The target is the regulatory protein RecX from Bacillota.

Target sequence: MNDEARQRALKILERRDVSRKMLLDKLTEKGISNTDAEEVADWLCGLGVVNDERFAGLVVRHYAAKGYGKRRICDELYRRGIDRELWDAALEELPETDDTVDRLLGAKLRGDVSPEGLQRAQGYLLRRGYSWDEIRAATERYLSGKDTP

Starting minibinder sequence: NNSDDPNSPDFQDLVAISRGSPSPAERREKAALLRLIHYEIKAPNGLVSPAELEAARQAYERARQ

Co-folded model of the target and the binder:
């Protein structure tokens, strides 16, 4: 096995976790042959140092804690080279979102339930990756609370 | 793509993701494994003593328990 390729891979992994695809891309960007990069990646996967299932769970947990919705989290899984077959298992770690969406919606509205206020707040939640169904349900909960006698 | 730049937001996210491991035990196991592998590469060149290599092996086995 190419010693330079091994040492470069270890240096990458000492600083942070990466997916298998990220590791391959970084090694080939440094001039390591595709064959040598794949051999090193398979070796580290076999040792458990590189583990896309574990990494996917960490990604999901990290962005969920930052208040992002499922669509945005899937974008991050894709961008970091995690195979689609691993997404469903990783996404099982997502917590229930209703409280988070309610809190974010209320913070963005700040009591402004005009059509313009609703569009702004709902657009913000769409960009954070929440589904329209989640946003609509949260909006209905918010407006029902505003109609107190 | 600035995932190699320590000051980039993407690199900082990867570090934060890595430190979000579910348990300190898993972080210690990974660190012990990386040290062992590093020593195994260096030992044939005389850069790591047989005693240091054996200590790294024992540290990894303890971390796995």
């Amino acid at each position: 096995m190419n010693d330079e390729a091994r040492q470069r891979a270890l240096k990458i992994l000492e600083r942070r976790d990466v997916s298998r695809k990220m590791l391959l891309d970084k090694l080939t960007e440094k001039g390591i042959s595709n064959t040598d990069a794949e051999e090193v990646a398979d070796w580290l996967c076999g040792l458990g140092v590189v583990n896309d299932e574990r990494f996917a769970g960490l990604v999901v947990r990290h962005y969920a804690a930052k208040g992002y919705g499922k669509r945005r989290i899937c974008d991050e899984l894709y961008r970091r080279g995690i195979d689609r077959e691993l997404w469903d298992a990783a996404l099982e770690e997502l917590p229930e979102t209703d409280d988070t969406v309610d809190r974010l919606l209320g913070a963005k509205l700040r009591g402004d339930v005009s059509p313009e206020g609703l569009q702004r707040a709902q657009g913000y939640l769409l960009r954070r990756g929440y589904s329209w169904d989640e946003i609509r349900a949260a909006t209905e909960r918010y407006l029902s609370g505003k109609d107190t006698p | 793509n600035n995932s190699d730049d320590p000051n980039s937001p993407d690199f900082q996210d990867l570090v934060a993701i890595s430190r979000g491991s579910p348990s300190p035990a898993e972080r210690r196991e990974k660190a012990a494994l990386l040290r062992l592998i590093h020593y195994e590469i260096k030992a044939p060149n005389g850069l790591v003593s047989p005693a240091e290599l054996e200590a790294a092996r024992q540290a990894y086995e303890r971390a796995r328990q």

Every structure and outcome here is a computer prediction of binding, with nothing measured in the lab.

What does G20L do in the binder's first helix, where glycine makes a backbone hydrogen bond to target R61? Predicted affinity holds level, so the starting sequence remains the working design. Leucine keeps that bond, which needs no side chain, and also leans against target H62. The extra contact seems to be worth little.

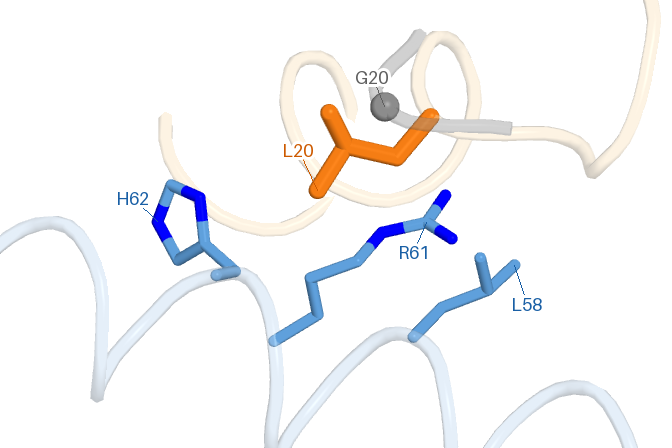
G20L beside target L58, R61 and H62, with the old side chain in gray, the new one in orange and target residues in blue. Only one of the repeated predictions is pictured each time, with dashes for its possible hydrogen bonds; the text goes by what most predictions agree on, which may be fewer bonds.

What about G20N at the same spot, together with D13E? Binder D13, also in the first helix, hydrogen-bonds to target Y63 and forms a salt bridge with target K66. The modelled interface improves, and both replacements enter the working design. E13 keeps those partners, adds a hydrogen bond to target H62 and rests against both rings, while N20 also bonds to H62. Glutamate's extra reach may suit this patch, though either replacement could be responsible.

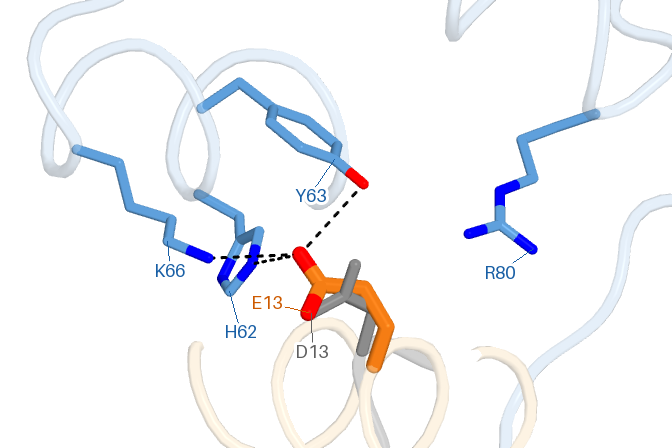
D13E with target H62, Y63, K66 and R80.

How does S21D fare, replacing a first-helix serine that only grazes target L58? The predicted effect is neutral, and serine stays. Aspartate sits more fully against L58, but a charged group probably gains little from a hydrocarbon neighbor.

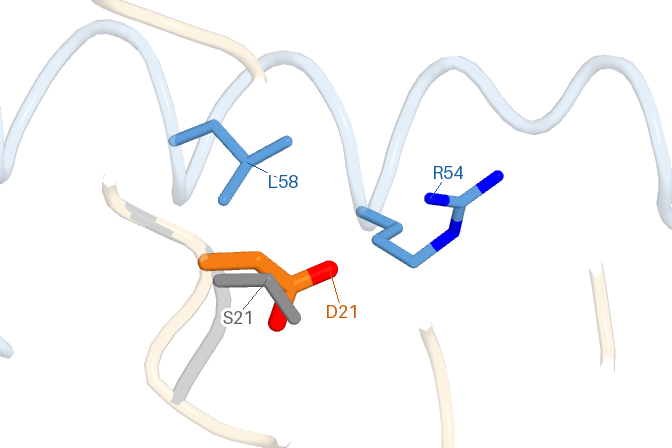
S21D near target R54 and L58.

What happens with I17T and I37D? In the binder's first helix, I17 lies against target L58, V59 and H62; in the second, I37 meets target L10, W43 and L47. Predicted affinity falls steeply, and the candidate is dropped. It cannot be placed reliably on the target, so its contacts are unknown. Putting polar groups on two largely hydrophobic patches is a plausible cause, but the two costs cannot be separated.

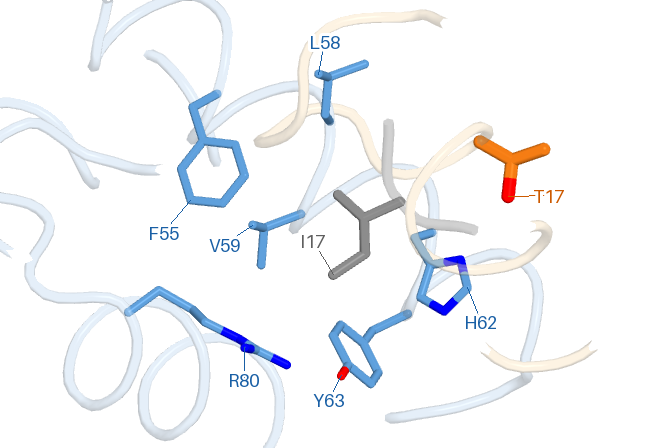
I17T laid onto the working design's pose, with target F55, L58, V59, H62, Y63 and R80.

And E13M with E26D? Binder E13 engages target H62, Y63 and K66, while E26, in the second helix, has no consistent partner. The result is a large predicted loss, and neither replacement is kept. There is no dependable bound structure to inspect. Methionine, however, cannot reproduce glutamate's salt bridge and is poor at hydrogen bonding, which makes position 13 the likelier source of trouble.

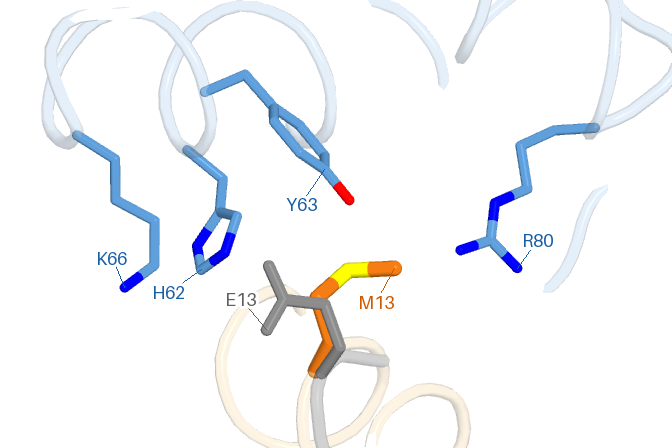
E13M among target H62, Y63, K66 and R80.

What comes of pairing D10E with H38A? Binder D10, in the first helix, forms salt bridges with target R79 and R80, and H38, in the second, brushes target L10. The prediction hardly moves, so the working design stands. E10 has no lasting contact despite keeping the negative charge, and A38 still just reaches L10. The arginine bridges appear dispensable in this combination.

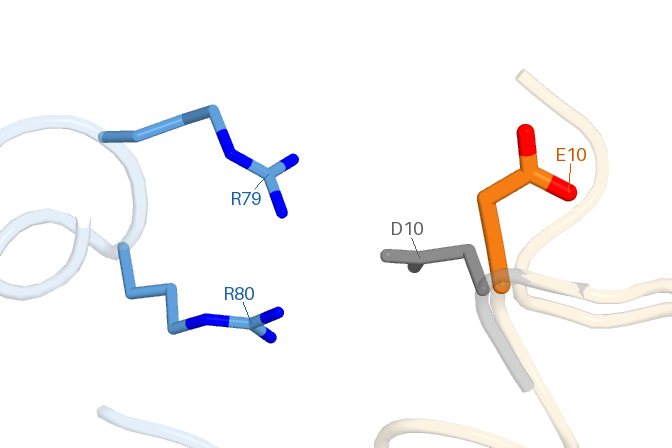
D10E next to target R79 and R80.

Does N45H make a difference, at a second-helix asparagine with no regular contact on the target? It is expected neither to help nor to hurt, and is not carried forward. Histidine does reach target D3 with a hydrogen bond. Such a bond may yield little when water can satisfy the same groups.

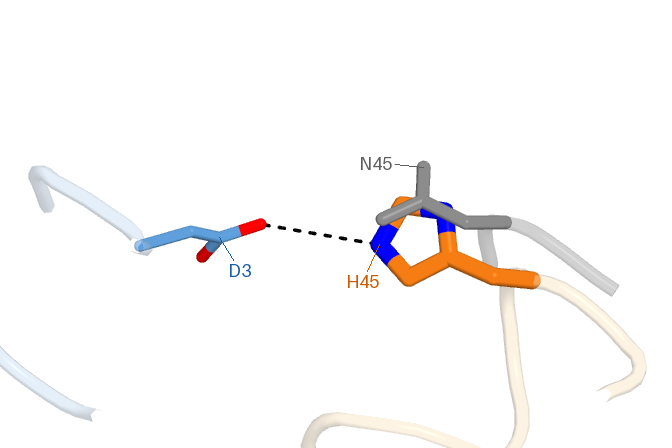
N45H and target D3.

How do D10Q and A16T act together in the first helix? Binder D10 pairs with target R79 and R80, while A16 lightly touches target H62. The modelled interface deteriorates, and both are set aside. Q10 holds neither arginine, and T16 presses closer to H62. Lost bridges alone are an incomplete explanation, since the D10E candidate lost them too. Removing the charge, or placing a branched threonine in a helix, might contribute.

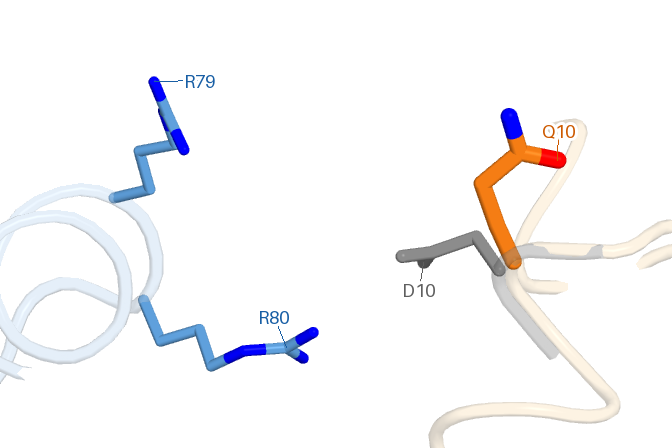
D10Q facing target R79 and R80.

What follows from K30I and I37E in the second helix? Binder K30 forms a salt bridge with target D17 while lying near the similarly charged target R54, and I37 covers target L10, W43 and L47. The predicted effect is strongly negative, leaving the working design as it was. No trustworthy pose emerges. As with I37D, burying an acid among hydrophobic side chains is a likely penalty, though losing the lysine may matter as well.

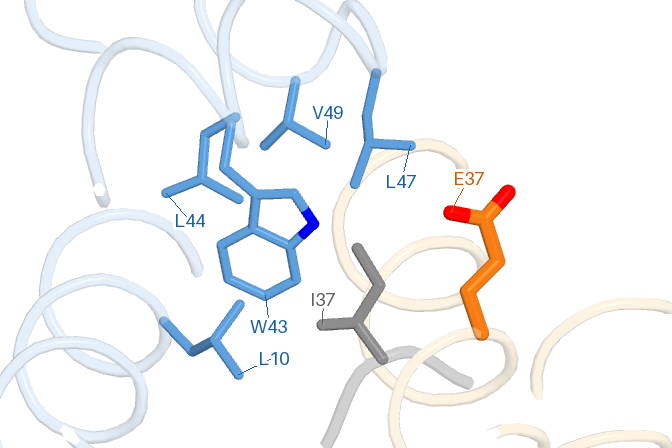
I37E laid onto the working design's pose, with target L10, W43, L44, L47 and V49.

Where do V15D and E26Y lead? Binder V15, in the first helix, skims target R15 and R16, and E26 has no stable contact. Predicted affinity is about the same, and neither is adopted. D15 only grazes R15, whereas Y26 hydrogen-bonds to target D17 and R54 and lies along the arginine. Binder L14 and L33 lose some packing elsewhere, which may offset the additions.

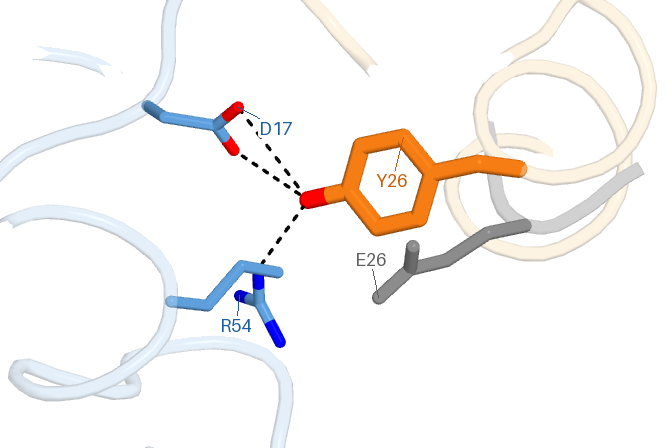
E26Y with target D17 and R54.

What if E13S accompanies S21L? Binder E13 bonds with target H62, Y63 and K66, and S21 makes glancing contact with target L58. The pair is expected to hurt and is left behind. Its placement on the target is too uncertain to read contacts from. Serine is short and uncharged, so it probably cannot maintain glutamate's network, in keeping with the E13M candidate, although a cost from the leucine cannot be excluded.

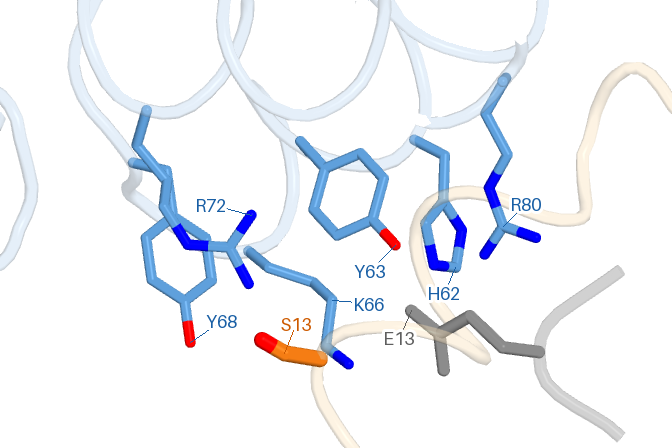
E13S laid onto the working design's pose, with target H62, Y63, K66, Y68, R72 and R80.

How does I37L play out, where the binder's isoleucine nestles against target L10, W43 and L47? Predicted affinity rises, and leucine joins the working design. It touches the same residues, while binder I41, a turn along the helix, gains contact with target D3 and Q7. This replacement comes alone, so the credit is its own. Leucine is similarly hydrophobic but branches farther from the backbone, which may let the helix settle more comfortably.

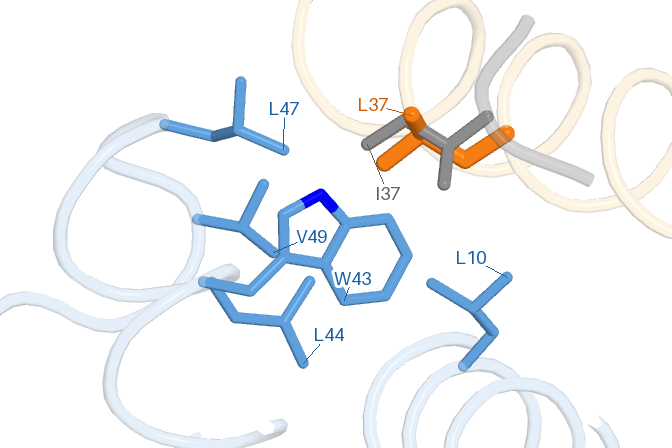
I37L against target L10, W43, L44, L47 and V49.

What is the effect of D10Q with I17Y? Binder D10 bridges to target R79 and R80, and I17 rests on target L58, V59 and H62. The modelled interface comes out roughly even, so neither is retained. The binder shifts position, with Y17 just touching H62 and Q10 lacking a steady partner. Binder S3 and D4, in the opening loop, also lose polar contacts. These losses do not explain why the prediction holds up.

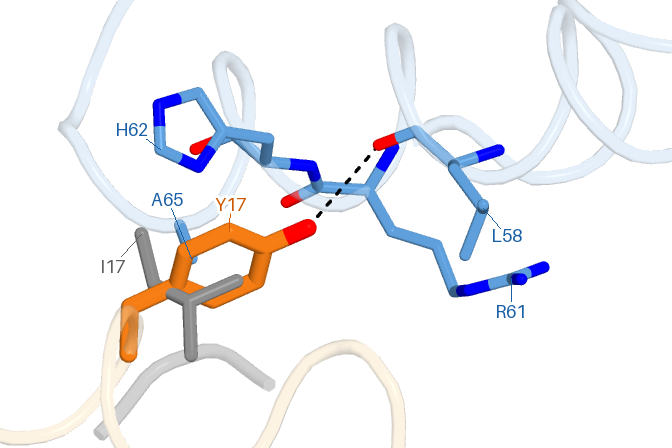
I17Y with the old binder laid onto the new pose, near target L58, R61, H62 and A65.

What do N20L and L34R bring? Binder N20 touches and hydrogen-bonds to target H62, while L34, in the second helix, sits against target L13 and V49. The modelled interface deteriorates sharply, and the candidate is discarded. L20 lies against target R61 and H62 without the bond to histidine. R34 trades its hydrophobic contacts for a hydrogen bond to the backbone of target L13 and a salt bridge with target D17. Since leucine at position 20 was tolerated earlier, suspicion falls mainly on L34R, whose polar bonds may not repay the lost packing.

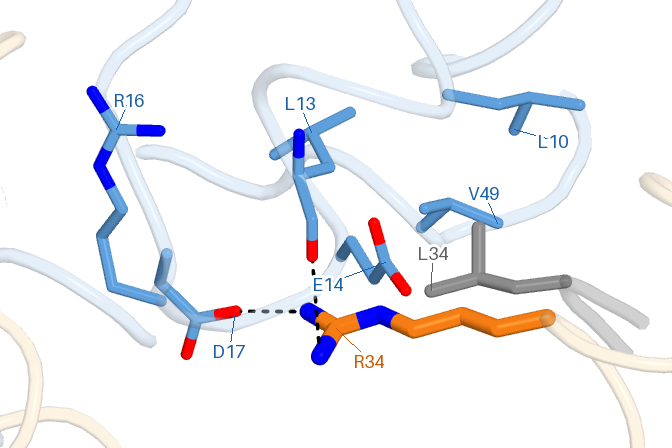
L34R among target L10, L13, E14, R16, D17 and V49.

How about F11A and I41K? Binder F11, in the first helix, lies along target R15 and R16, and I41, in the second, contacts target D3, R6 and Q7. A heavy predicted loss rules the pair out, and the binding geometry is unresolved. Alanine removes the ring while offering the arginines nothing in return, and lysine would bring positive charge near target R6. Either could do the damage.

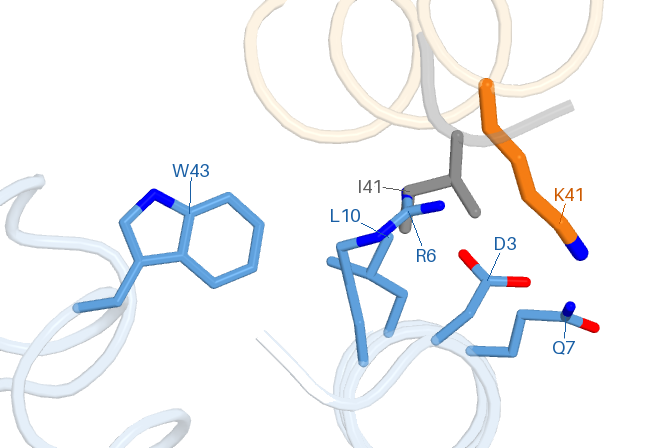
I41K with target D3, R6, Q7, L10 and W43.

And what of F11D with N45K? Binder F11 rests on target R15 and R16, while N45 has no settled partner. The predicted effect is positive, and both pass into the working design. D11 forms salt bridges with the two arginines, and K45 forms one with target D3. Elsewhere, binder S21 gains a bond to the backbone of target L58, while several polar links lapse, including that from binder N20 to target H62. Matching charges plausibly supplies what alanine at 11 and histidine at 45 could not, though each replacement's share is unknown.

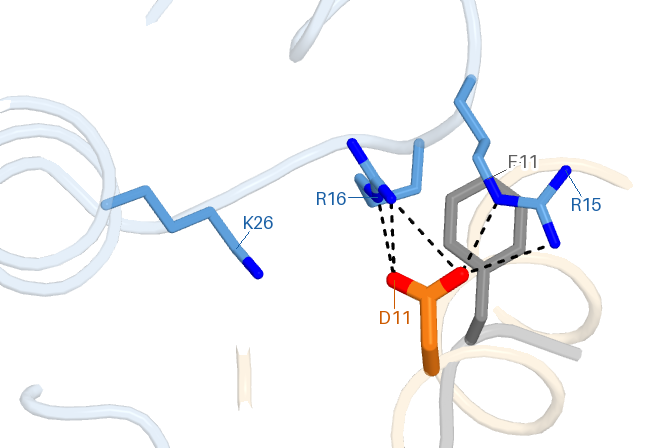
F11D beside target R15, R16 and K26.

What results from D10L and S21E? Binder D10 pairs with target R79 and R80, and S21 now touches target L58 and hydrogen-bonds to its backbone. Predicted affinity falls, so the working design is unchanged. L10 of the binder scarcely reaches the arginines, and E21 stays against L58 but lacks the hydrogen bond. Binder I17 and S18 lose some packing too. The cost may come from the missing charge at 10, the missing serine bond, or both.

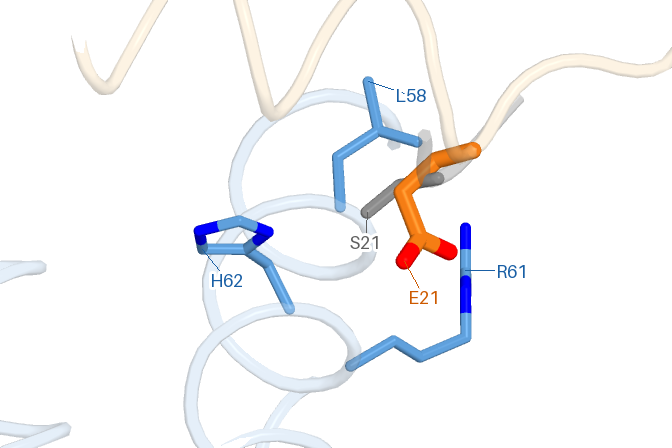
S21E near target L58, R61 and H62.

How does the binder respond to P22S and H38W? Its P22, in the loop between the helices, leans on target L58, while H38 now contacts target L10 and hydrogen-bonds to target E14. This is a predicted gain, and both are kept. W38 preserves the hydrogen bond and spreads across target Q7, L10, K11 and E14. S22 only brushes L58, but neighboring binder S21 adds hydrogen bonds to target R61 and H62. The broad tryptophan ring is an appealing explanation, though a more flexible loop could also contribute.

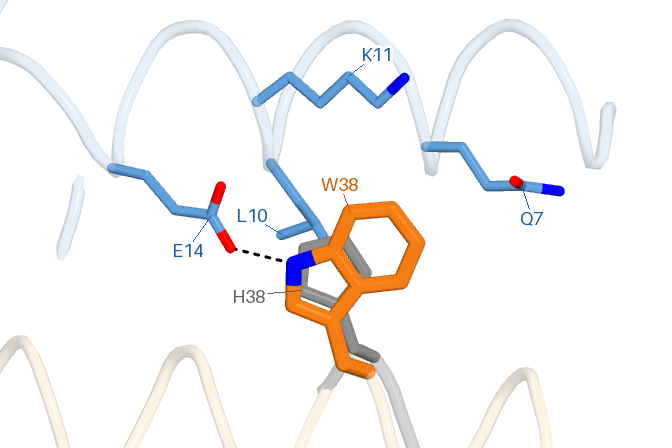
H38W alongside target Q7, L10, K11 and E14.

That candidate is the best overall, with predicted binding far better than the start's. It carries F11D, D13E, G20N, P22S, I37L, H38W and N45K.

Final sequence: NNSDDPNSPDDQELVAISRNSSSPAERREKAALLRLLWYEIKAPKGLVSPAELEAARQAYERARQ

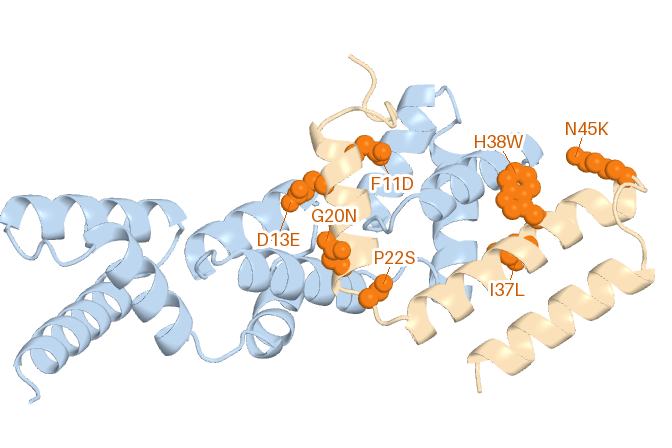
The whole final complex, with the target in pale blue, the binder in pale orange and side chains that differ from the start as orange spheres.

Against RecX, the predictions favor a first helix that presents acids to the target's basic residues: aspartate at binder position 11 for target R15 and R16, and glutamate at 13 for target H62, Y63 and K66. Aspartate at 10 pairs with target R79 and R80 and is the safer choice, although some candidates give it up without a net predicted cost. Binder L14 and I17 supply hydrophobic packing, and a small serine at 21 bonds to the target's backbone.

On the second helix, the predictions favor a hydrophobic face, with leucines at 34 and 37, tryptophan at 38 and isoleucine at 41 covering the target surface around L10, L13 and W43. Binder lysines at 30 and 45 flank that face and meet target D17 and D3. The changes to avoid, all inferred from paired replacements, are an acid at 37, a positive charge at 34 or 41, and loss of the acid at 13. Extra contacts alone, as with G20L or N45H, do not guarantee higher predicted affinity.